Student: How does a binder grip a surface where hydrophobic side chains lie among charged and polar ones, so that covering the first means finding partners for the rest? That is the problem on this bacterial RelE/StbE replicon stabilization toxin.

The target sequence is: MYEIKFSRKAAKFYQKVDTTTVRRLNAALSILAEDPFSHHSIKRLSGELKGSYRIRIGGIRIIYSVDDSQKIVYIEVIGFRGDVYKK

The starting design, an 84-residue minibinder, is: PLEEFRRLLQREREAVEAKGGILSGSQFTSAATRVTRLHQAARKAGVLEQLLDEFNALMKFMFNAYLAAGPTGKGDFDDDEENQ

Tutor: It meets the target with its second and third helices and the loop that follows. Every structure and binding effect here is a computed best guess, not a measurement.

Student: The first step is K60F. The binder's K60, in helix 3, hydrogen-bonds to the backbone of target Q15 and V17. After the swap, does it bind more or less avidly?

Tutor: Less avidly, the prediction suggests, so the start remains the current lead. No reliable binding pose emerges. Phenylalanine's side chain cannot donate those hydrogen bonds, which probably explains the loss.

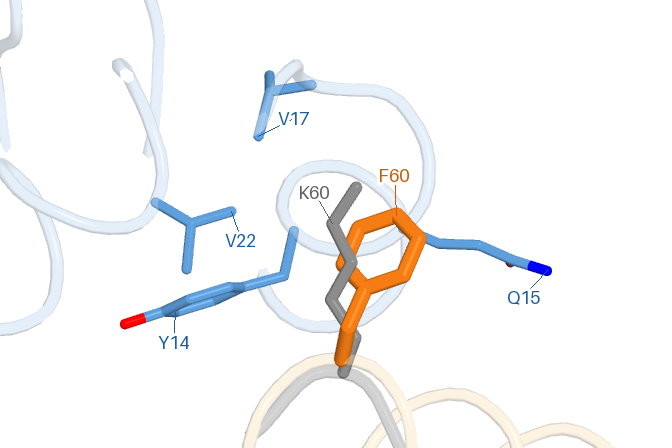
K60F near target Y14, Q15, V17 and V22, with the old side chain gray, the new one orange and target residues blue. Throughout, dashed lines are the polar contacts of just the one model drawn; the discussion ignores those that don't recur across predictions.

Student: In the same helix, F63 rests against target F6, A11 and Y14, while N64 hydrogen-bonds to target Q15. Should I prioritize F63Y with N64Q?

Tutor: No, predicted binding falls, and the binder's placement becomes uncertain. The added hydroxyl may crowd a nonpolar patch, or the longer amide may miss its partner; the pair doesn't tell us which.

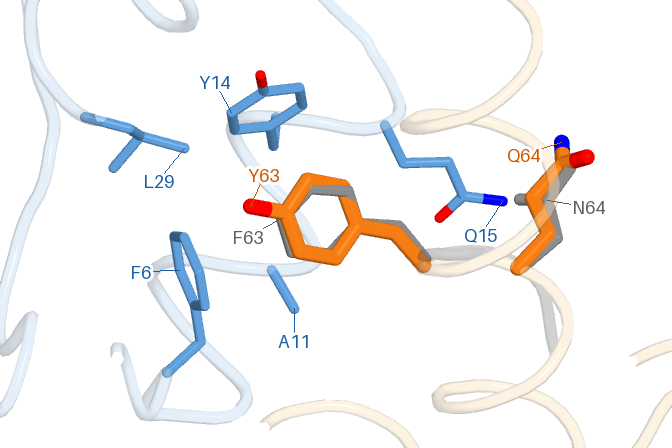
F63Y and N64Q laid onto the earlier pose, with target F6, A11, Y14 and Q15.

Student: In helix 2, T29 lies against target E3 and K5, and T36 grazes target L29, S30 and A33. Good or bad for binding: T29R with T36N?

Tutor: Bad, as modelled, with no dependable pose. Arginine might be repelled by target K5, or asparagine might be too polar beside target L29.

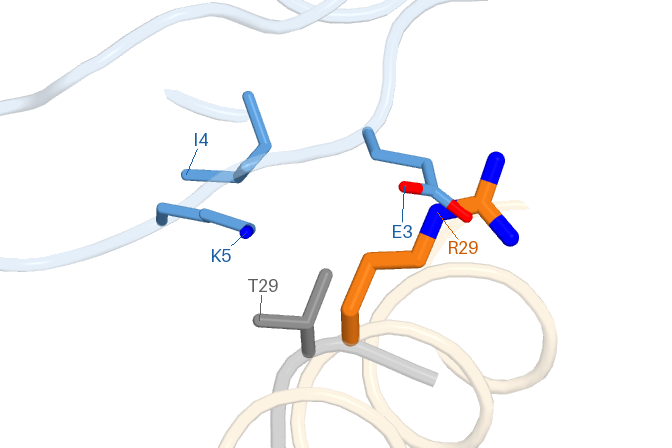
T29R laid onto the earlier pose, with target E3, I4 and K5.

Student: Along that helix, T33 brushes target Y2, E3 and I4, and R37 leans on target M1. Will T33K with R37E let the binder engage more strongly?

Tutor: No, less strongly, by prediction, and the new contacts are unclear. Lysine may be too long to sit against the target's strand, or glutamate may cover the methionine less well than arginine does.

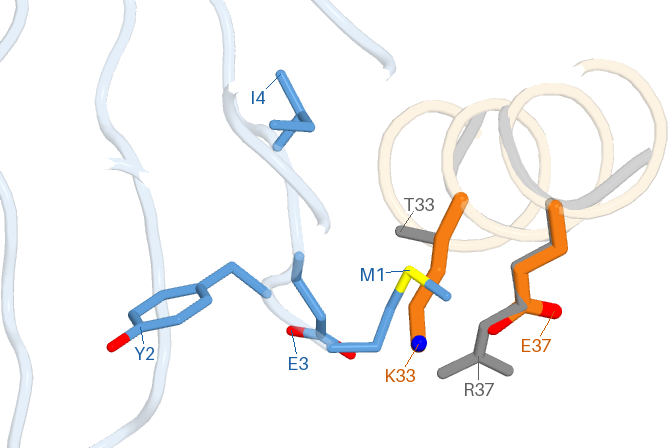
T33K and R37E laid onto the earlier pose, with target M1, Y2, E3 and I4.

Student: L67, in helix 3, touches target R8, A11, K12 and Q15, and its backbone hydrogen-bonds to that arginine. Any binding penalty from L67K?

Tutor: Yes, a predicted penalty, and no convincing complex forms. The swap puts a positive charge beside target R8 and K12, probably trading hydrophobic contact for repulsion.

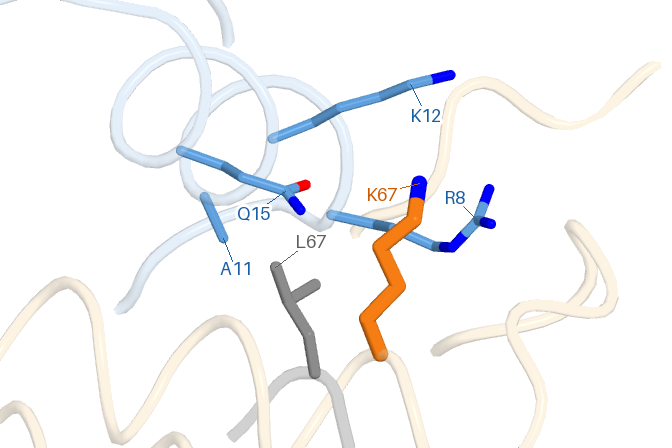
L67K among target R8, A11, K12 and Q15.

Student: D78, in the binder's loop, forms a salt bridge with target R8. True or false: compared with the current lead, D78H changes binding very little.

Tutor: True, as computed, so D78 stays. Histidine only skims target F6 and R8, and the backbone of binder G70 loses its hydrogen bond to R8. The salt bridge may be worth little because water competes for both charges.

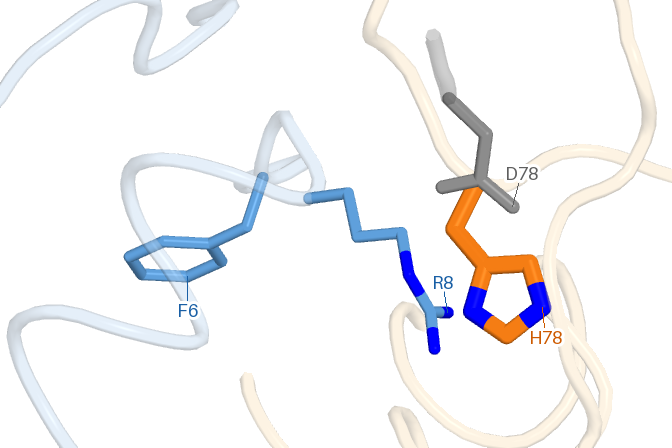
D78H beside target F6 and R8.

Student: Y66, in helix 3, contacts target F6 and A11 and hydrogen-bonds to the F6 backbone. Its neighbor L67 covers target R8, A11, K12 and Q15. After Y66E with L67A, is binding more or less avid?

Tutor: Less avid, it seems from the prediction, which gives no trustworthy pose. Both swaps remove nonpolar surface around target A11, a plausible cause, though their shares can't be separated.

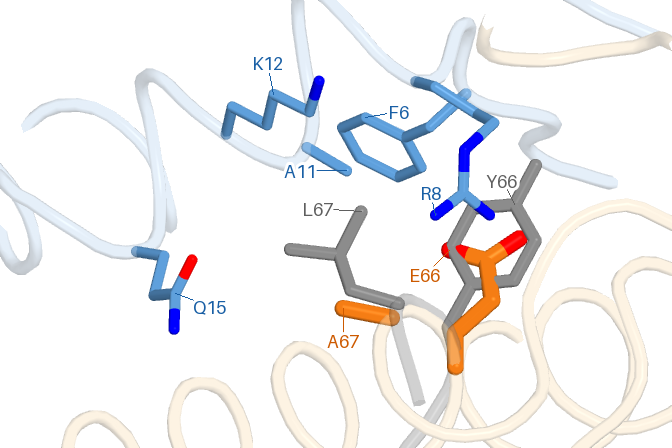
Y66E and L67A laid onto the earlier pose, with target F6, R8, A11, K12 and Q15.

Student: L52, in helix 3, presses against target R23, and the backbone of loop residue G70 hydrogen-bonds to target R8. Should I prioritize L52A with G70P?

Tutor: Yes, predicted binding rises greatly, and this becomes the current lead. A52 just grazes R23, P70 makes no lasting target contact, and the backbone of binder A69 now bonds to R8. Binder Q40 and Y66 lose their packing against target M1 and F6, respectively. These contacts don't explain such a gain. Proline may stiffen the loop, or alanine may relieve crowding, but neither is tested alone.

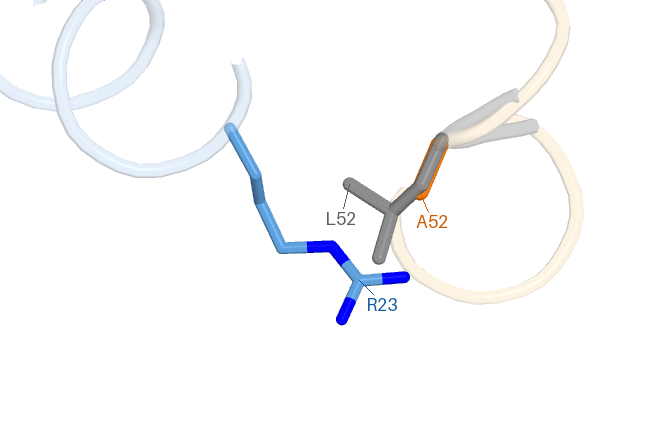
L52A beside target R23.

Student: H39, in helix 2, sits against target N26 and hydrogen-bonds to target S30. Good or bad for binding: H39T?

Tutor: Very bad, in the prediction, leaving no reliable pose. Threonine can form hydrogen bonds too, but is probably too short to reach across as histidine does.

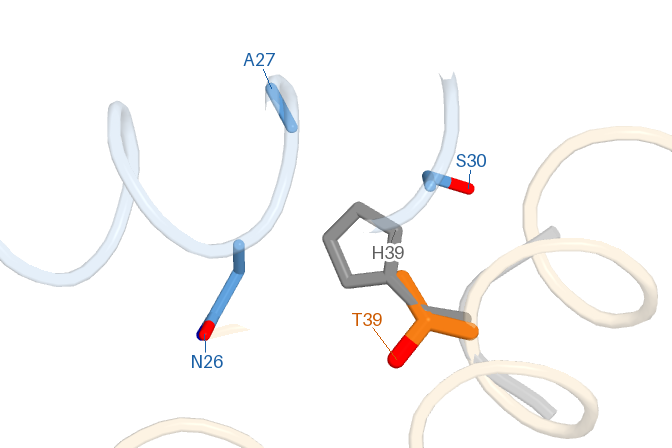
H39T near target N26, A27 and S30.

Student: Next door, Q40 touches target S30 and hydrogen-bonds to its backbone. Will Q40V let the binder engage more strongly?

Tutor: Yes, more strongly, as modelled, and it joins the current lead. V40 nestles against target M1, S30 and E34. Binder D80 gains a salt bridge to target K5, while binder T29 and L67 stop packing against target E3 and R8, respectively. A compact nonpolar group seems to suit this spot better than a flexible amide, even at the cost of a hydrogen bond.

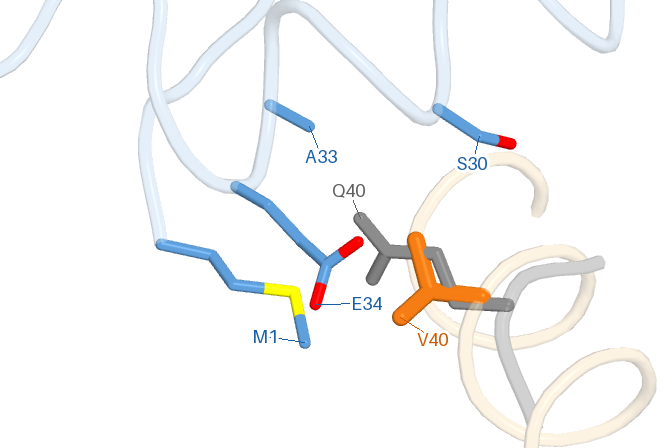
Q40V among target M1, S30, A33 and E34.

Student: Binder L67 now touches target A11, K12 and Q15, and loop residue D76 shares a backbone-to-backbone hydrogen bond with target R8. Any penalty from L67F with D76P?

Tutor: None predicted, and no bonus either, so neither is kept. F67 retains leucine's partners and adds R8, and P76 preserves the backbone bond. Some packing is gained elsewhere, but binder A69 loses its bond to target R8 and binder D80 its bridge to target K5. The gains and losses may cancel.

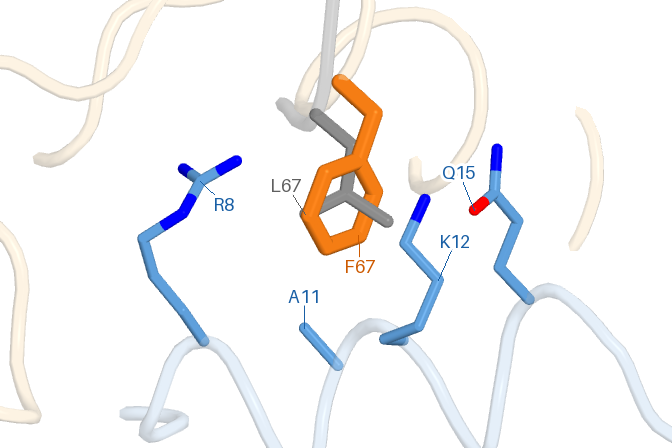
L67F among target R8, A11, K12 and Q15.

Student: In helix 3, E49 has no stable target contact, while F63 meets target F6, A11 and Y14. True or false: E49D with F63W changes binding very little.

Tutor: False; computed binding deteriorates sharply, with no credible pose. Tryptophan is plausibly too bulky for this patch, although aspartate, a poorer helix former than glutamate, could contribute.

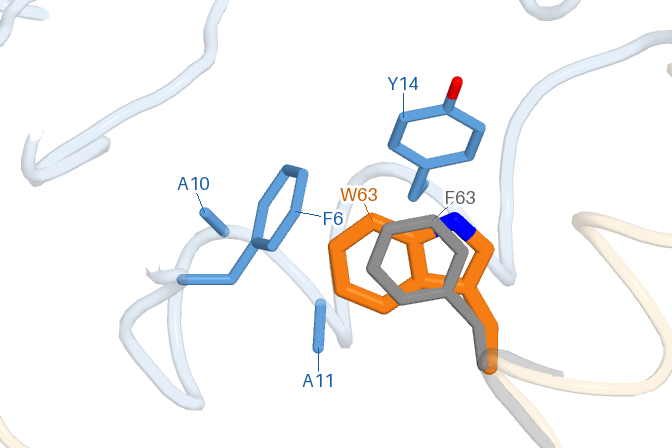
F63W near target F6, A10, A11 and Y14.

Student: In helix 2, T36 now rests on target L29, and H39 still engages target N26 and S30. After T36V with H39Q, does the binder hold on more or less avidly?

Tutor: Less avidly, the prediction suggests. Yet V36 keeps its contact, and Q39 keeps both partners while adding a hydrogen bond to the N26 backbone. The contacts don't explain the drop. Perhaps histidine's rigid ring or threonine's hydroxyl matters.

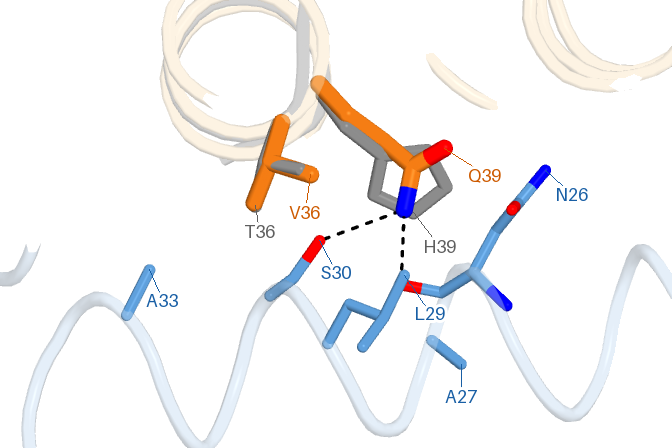
H39Q and T36V with target N26, L29, S30 and A33.

Student: N56, in helix 3, touches target V22 and hydrogen-bonds to target N26. Should I prioritize N56A?

Tutor: No particular reason to; expected binding is about the same, and N56 stays. Alanine keeps the V22 contact without the hydrogen bond, which may only repay the cost of taking the amide out of water.

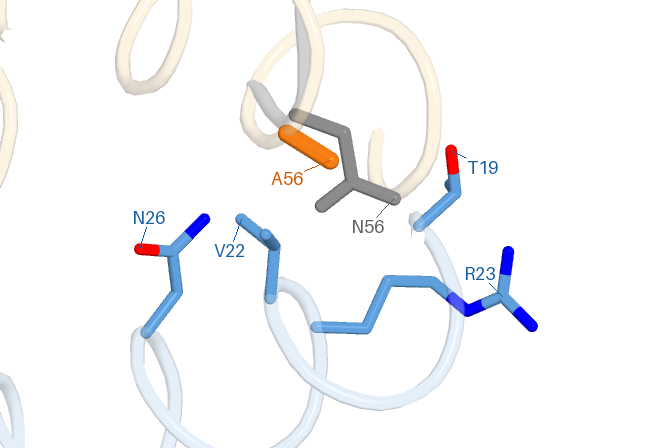
N56A near target T19, V22, R23 and N26.

Student: Binder N64 hydrogen-bonds to target Q15, and loop residue F77 tucks against target K5, F6, S7, Y74, I75 and E76. Good or bad: N64L with F77V?

Tutor: Bad, by prediction. L64 hardly reaches Q15, and V77 has no lasting hold on the target. Binder D76 and D80 lose their links to target R8 and K5, though the backbone of binder Y66 picks up R8. Losing the ring's broad contact is a likely cause, but the missing amide may matter too.

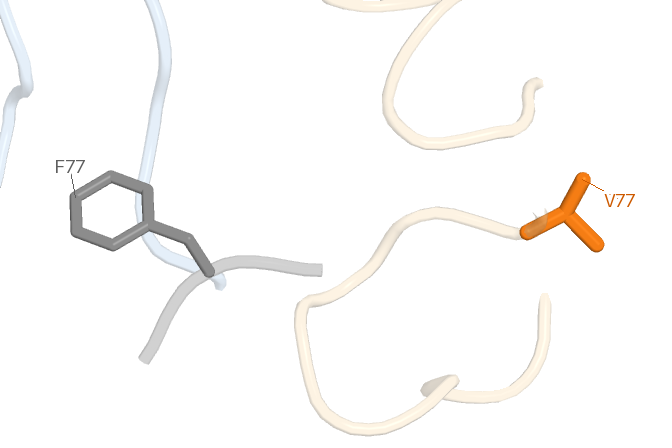
F77V, with the old binder laid onto the new pose and no target residue drawn.

Student: In helix 3, F55 lightly touches target N26, and L67 lies on target A11, K12 and Q15. Will F55G with L67V make the binder engage more strongly?

Tutor: No, far less strongly, as modelled, and no clear pose remains. Glycine may destabilize the helix and leave a gap in the binder's own packing, while valine may lack leucine's reach.

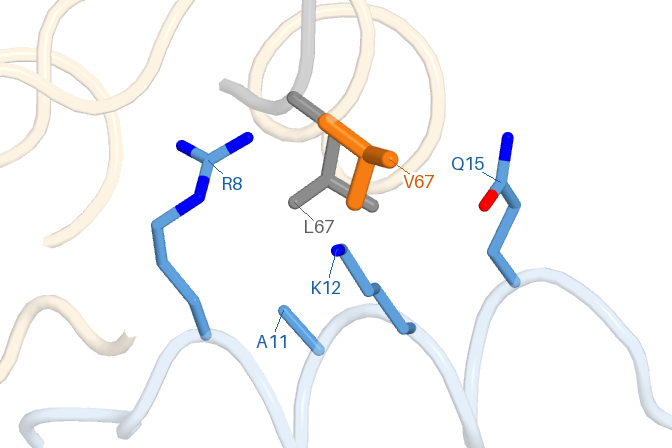
L67V among target R8, A11, K12 and Q15.

Student: Binder F63 still sits against target F6, A11 and Y14. Any binding penalty from F63V?

Tutor: None; it's a predicted bonus, and the current lead takes it. V63 contacts target A11, Y14 and Q15, giving up F6, and binder K60 gains a hydrogen bond to the Y14 backbone. A smaller side chain may let helix 3 settle closer, which would also fit the poorer variants carrying tyrosine or tryptophan here.

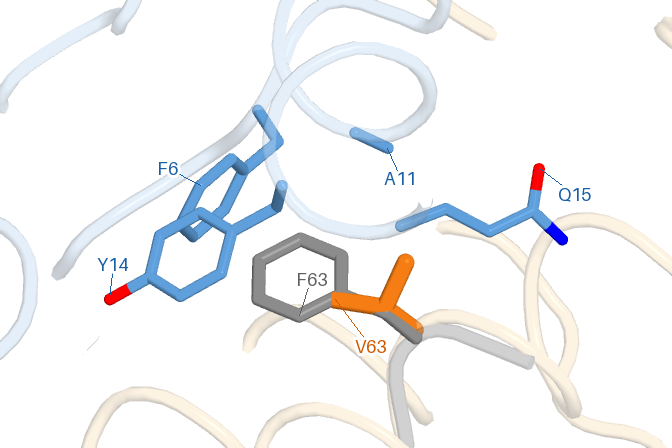
F63V near target F6, A11, Y14 and Q15.

Student: D80, in the binder's loop, now only brushes target K5. True or false: D80A changes binding very little.

Tutor: True, as computed, so the current lead stands. A80 has no persistent target contact, and binder D76 loses a salt bridge to target K9. These loop charges seem to contribute little.

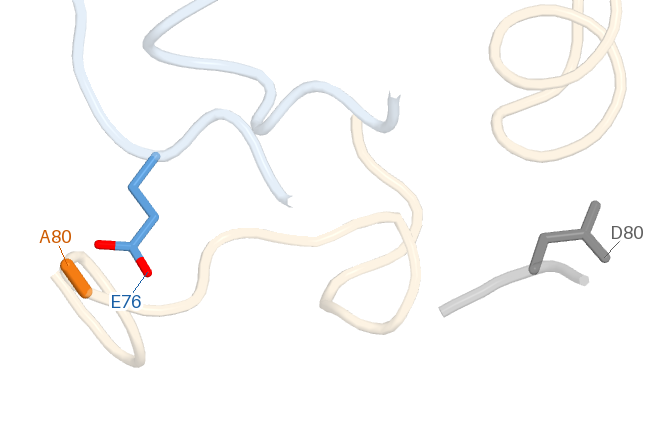
D80A, with the old binder laid onto the new pose and target E76 drawn.

Student: Which design comes out best overall?

Tutor: The one carrying Q40V, L52A, F63V and G70P. It is predicted to bind far better than the start, with a confidently modelled interface.

Its sequence is: PLEEFRRLLQREREAVEAKGGILSGSQFTSAATRVTRLHVAARKAGVLEQLADEFNALMKFMVNAYLAAPPTGKGDFDDDEENQ

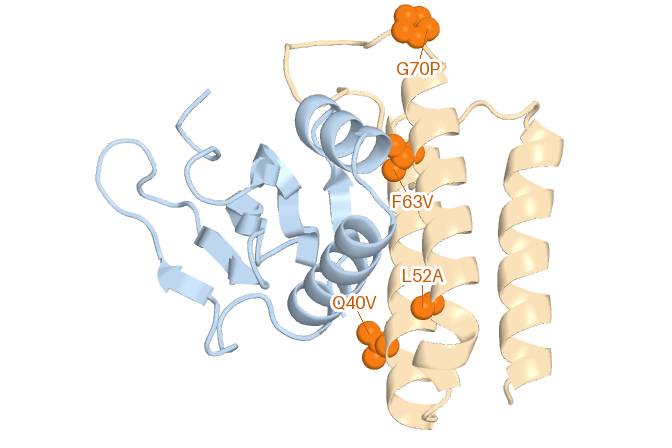
The whole final complex, with the target pale blue, the binder pale orange and side chains that differ from the start as orange spheres.

Student: So what does this target want from a binder?

Tutor: The predictions favor nonpolar side chains of the right size, supported by a few well-placed hydrogen bonds. Valine suits binder position 40, against target M1, S30 and E34, and position 63, against target A11, Y14 and Q15. Position 67 seems to need a larger hydrophobic group, leucine or phenylalanine. Alanine at 52 and proline at 70 are favored as a pair.

Among the binder's polar residues, they favor keeping H39 for target N26 and S30, and K60 for the target backbone at Y14, Q15 and V17. The binder's aromatic Y66 and F77 also look worth keeping, though that evidence comes from paired swaps. Binder R43 and K44 form salt bridges with target E34 in the final model but are untested, while the side chains of binder N56, D78 and D80 each appear replaceable.

The predictions disfavor lysine at binder position 67, phenylalanine at 60 and threonine at 39. Less certainly, they warn against larger rings at 63, glycine at 55, and long, positively charged side chains at 29 and 33, facing the target's first strand.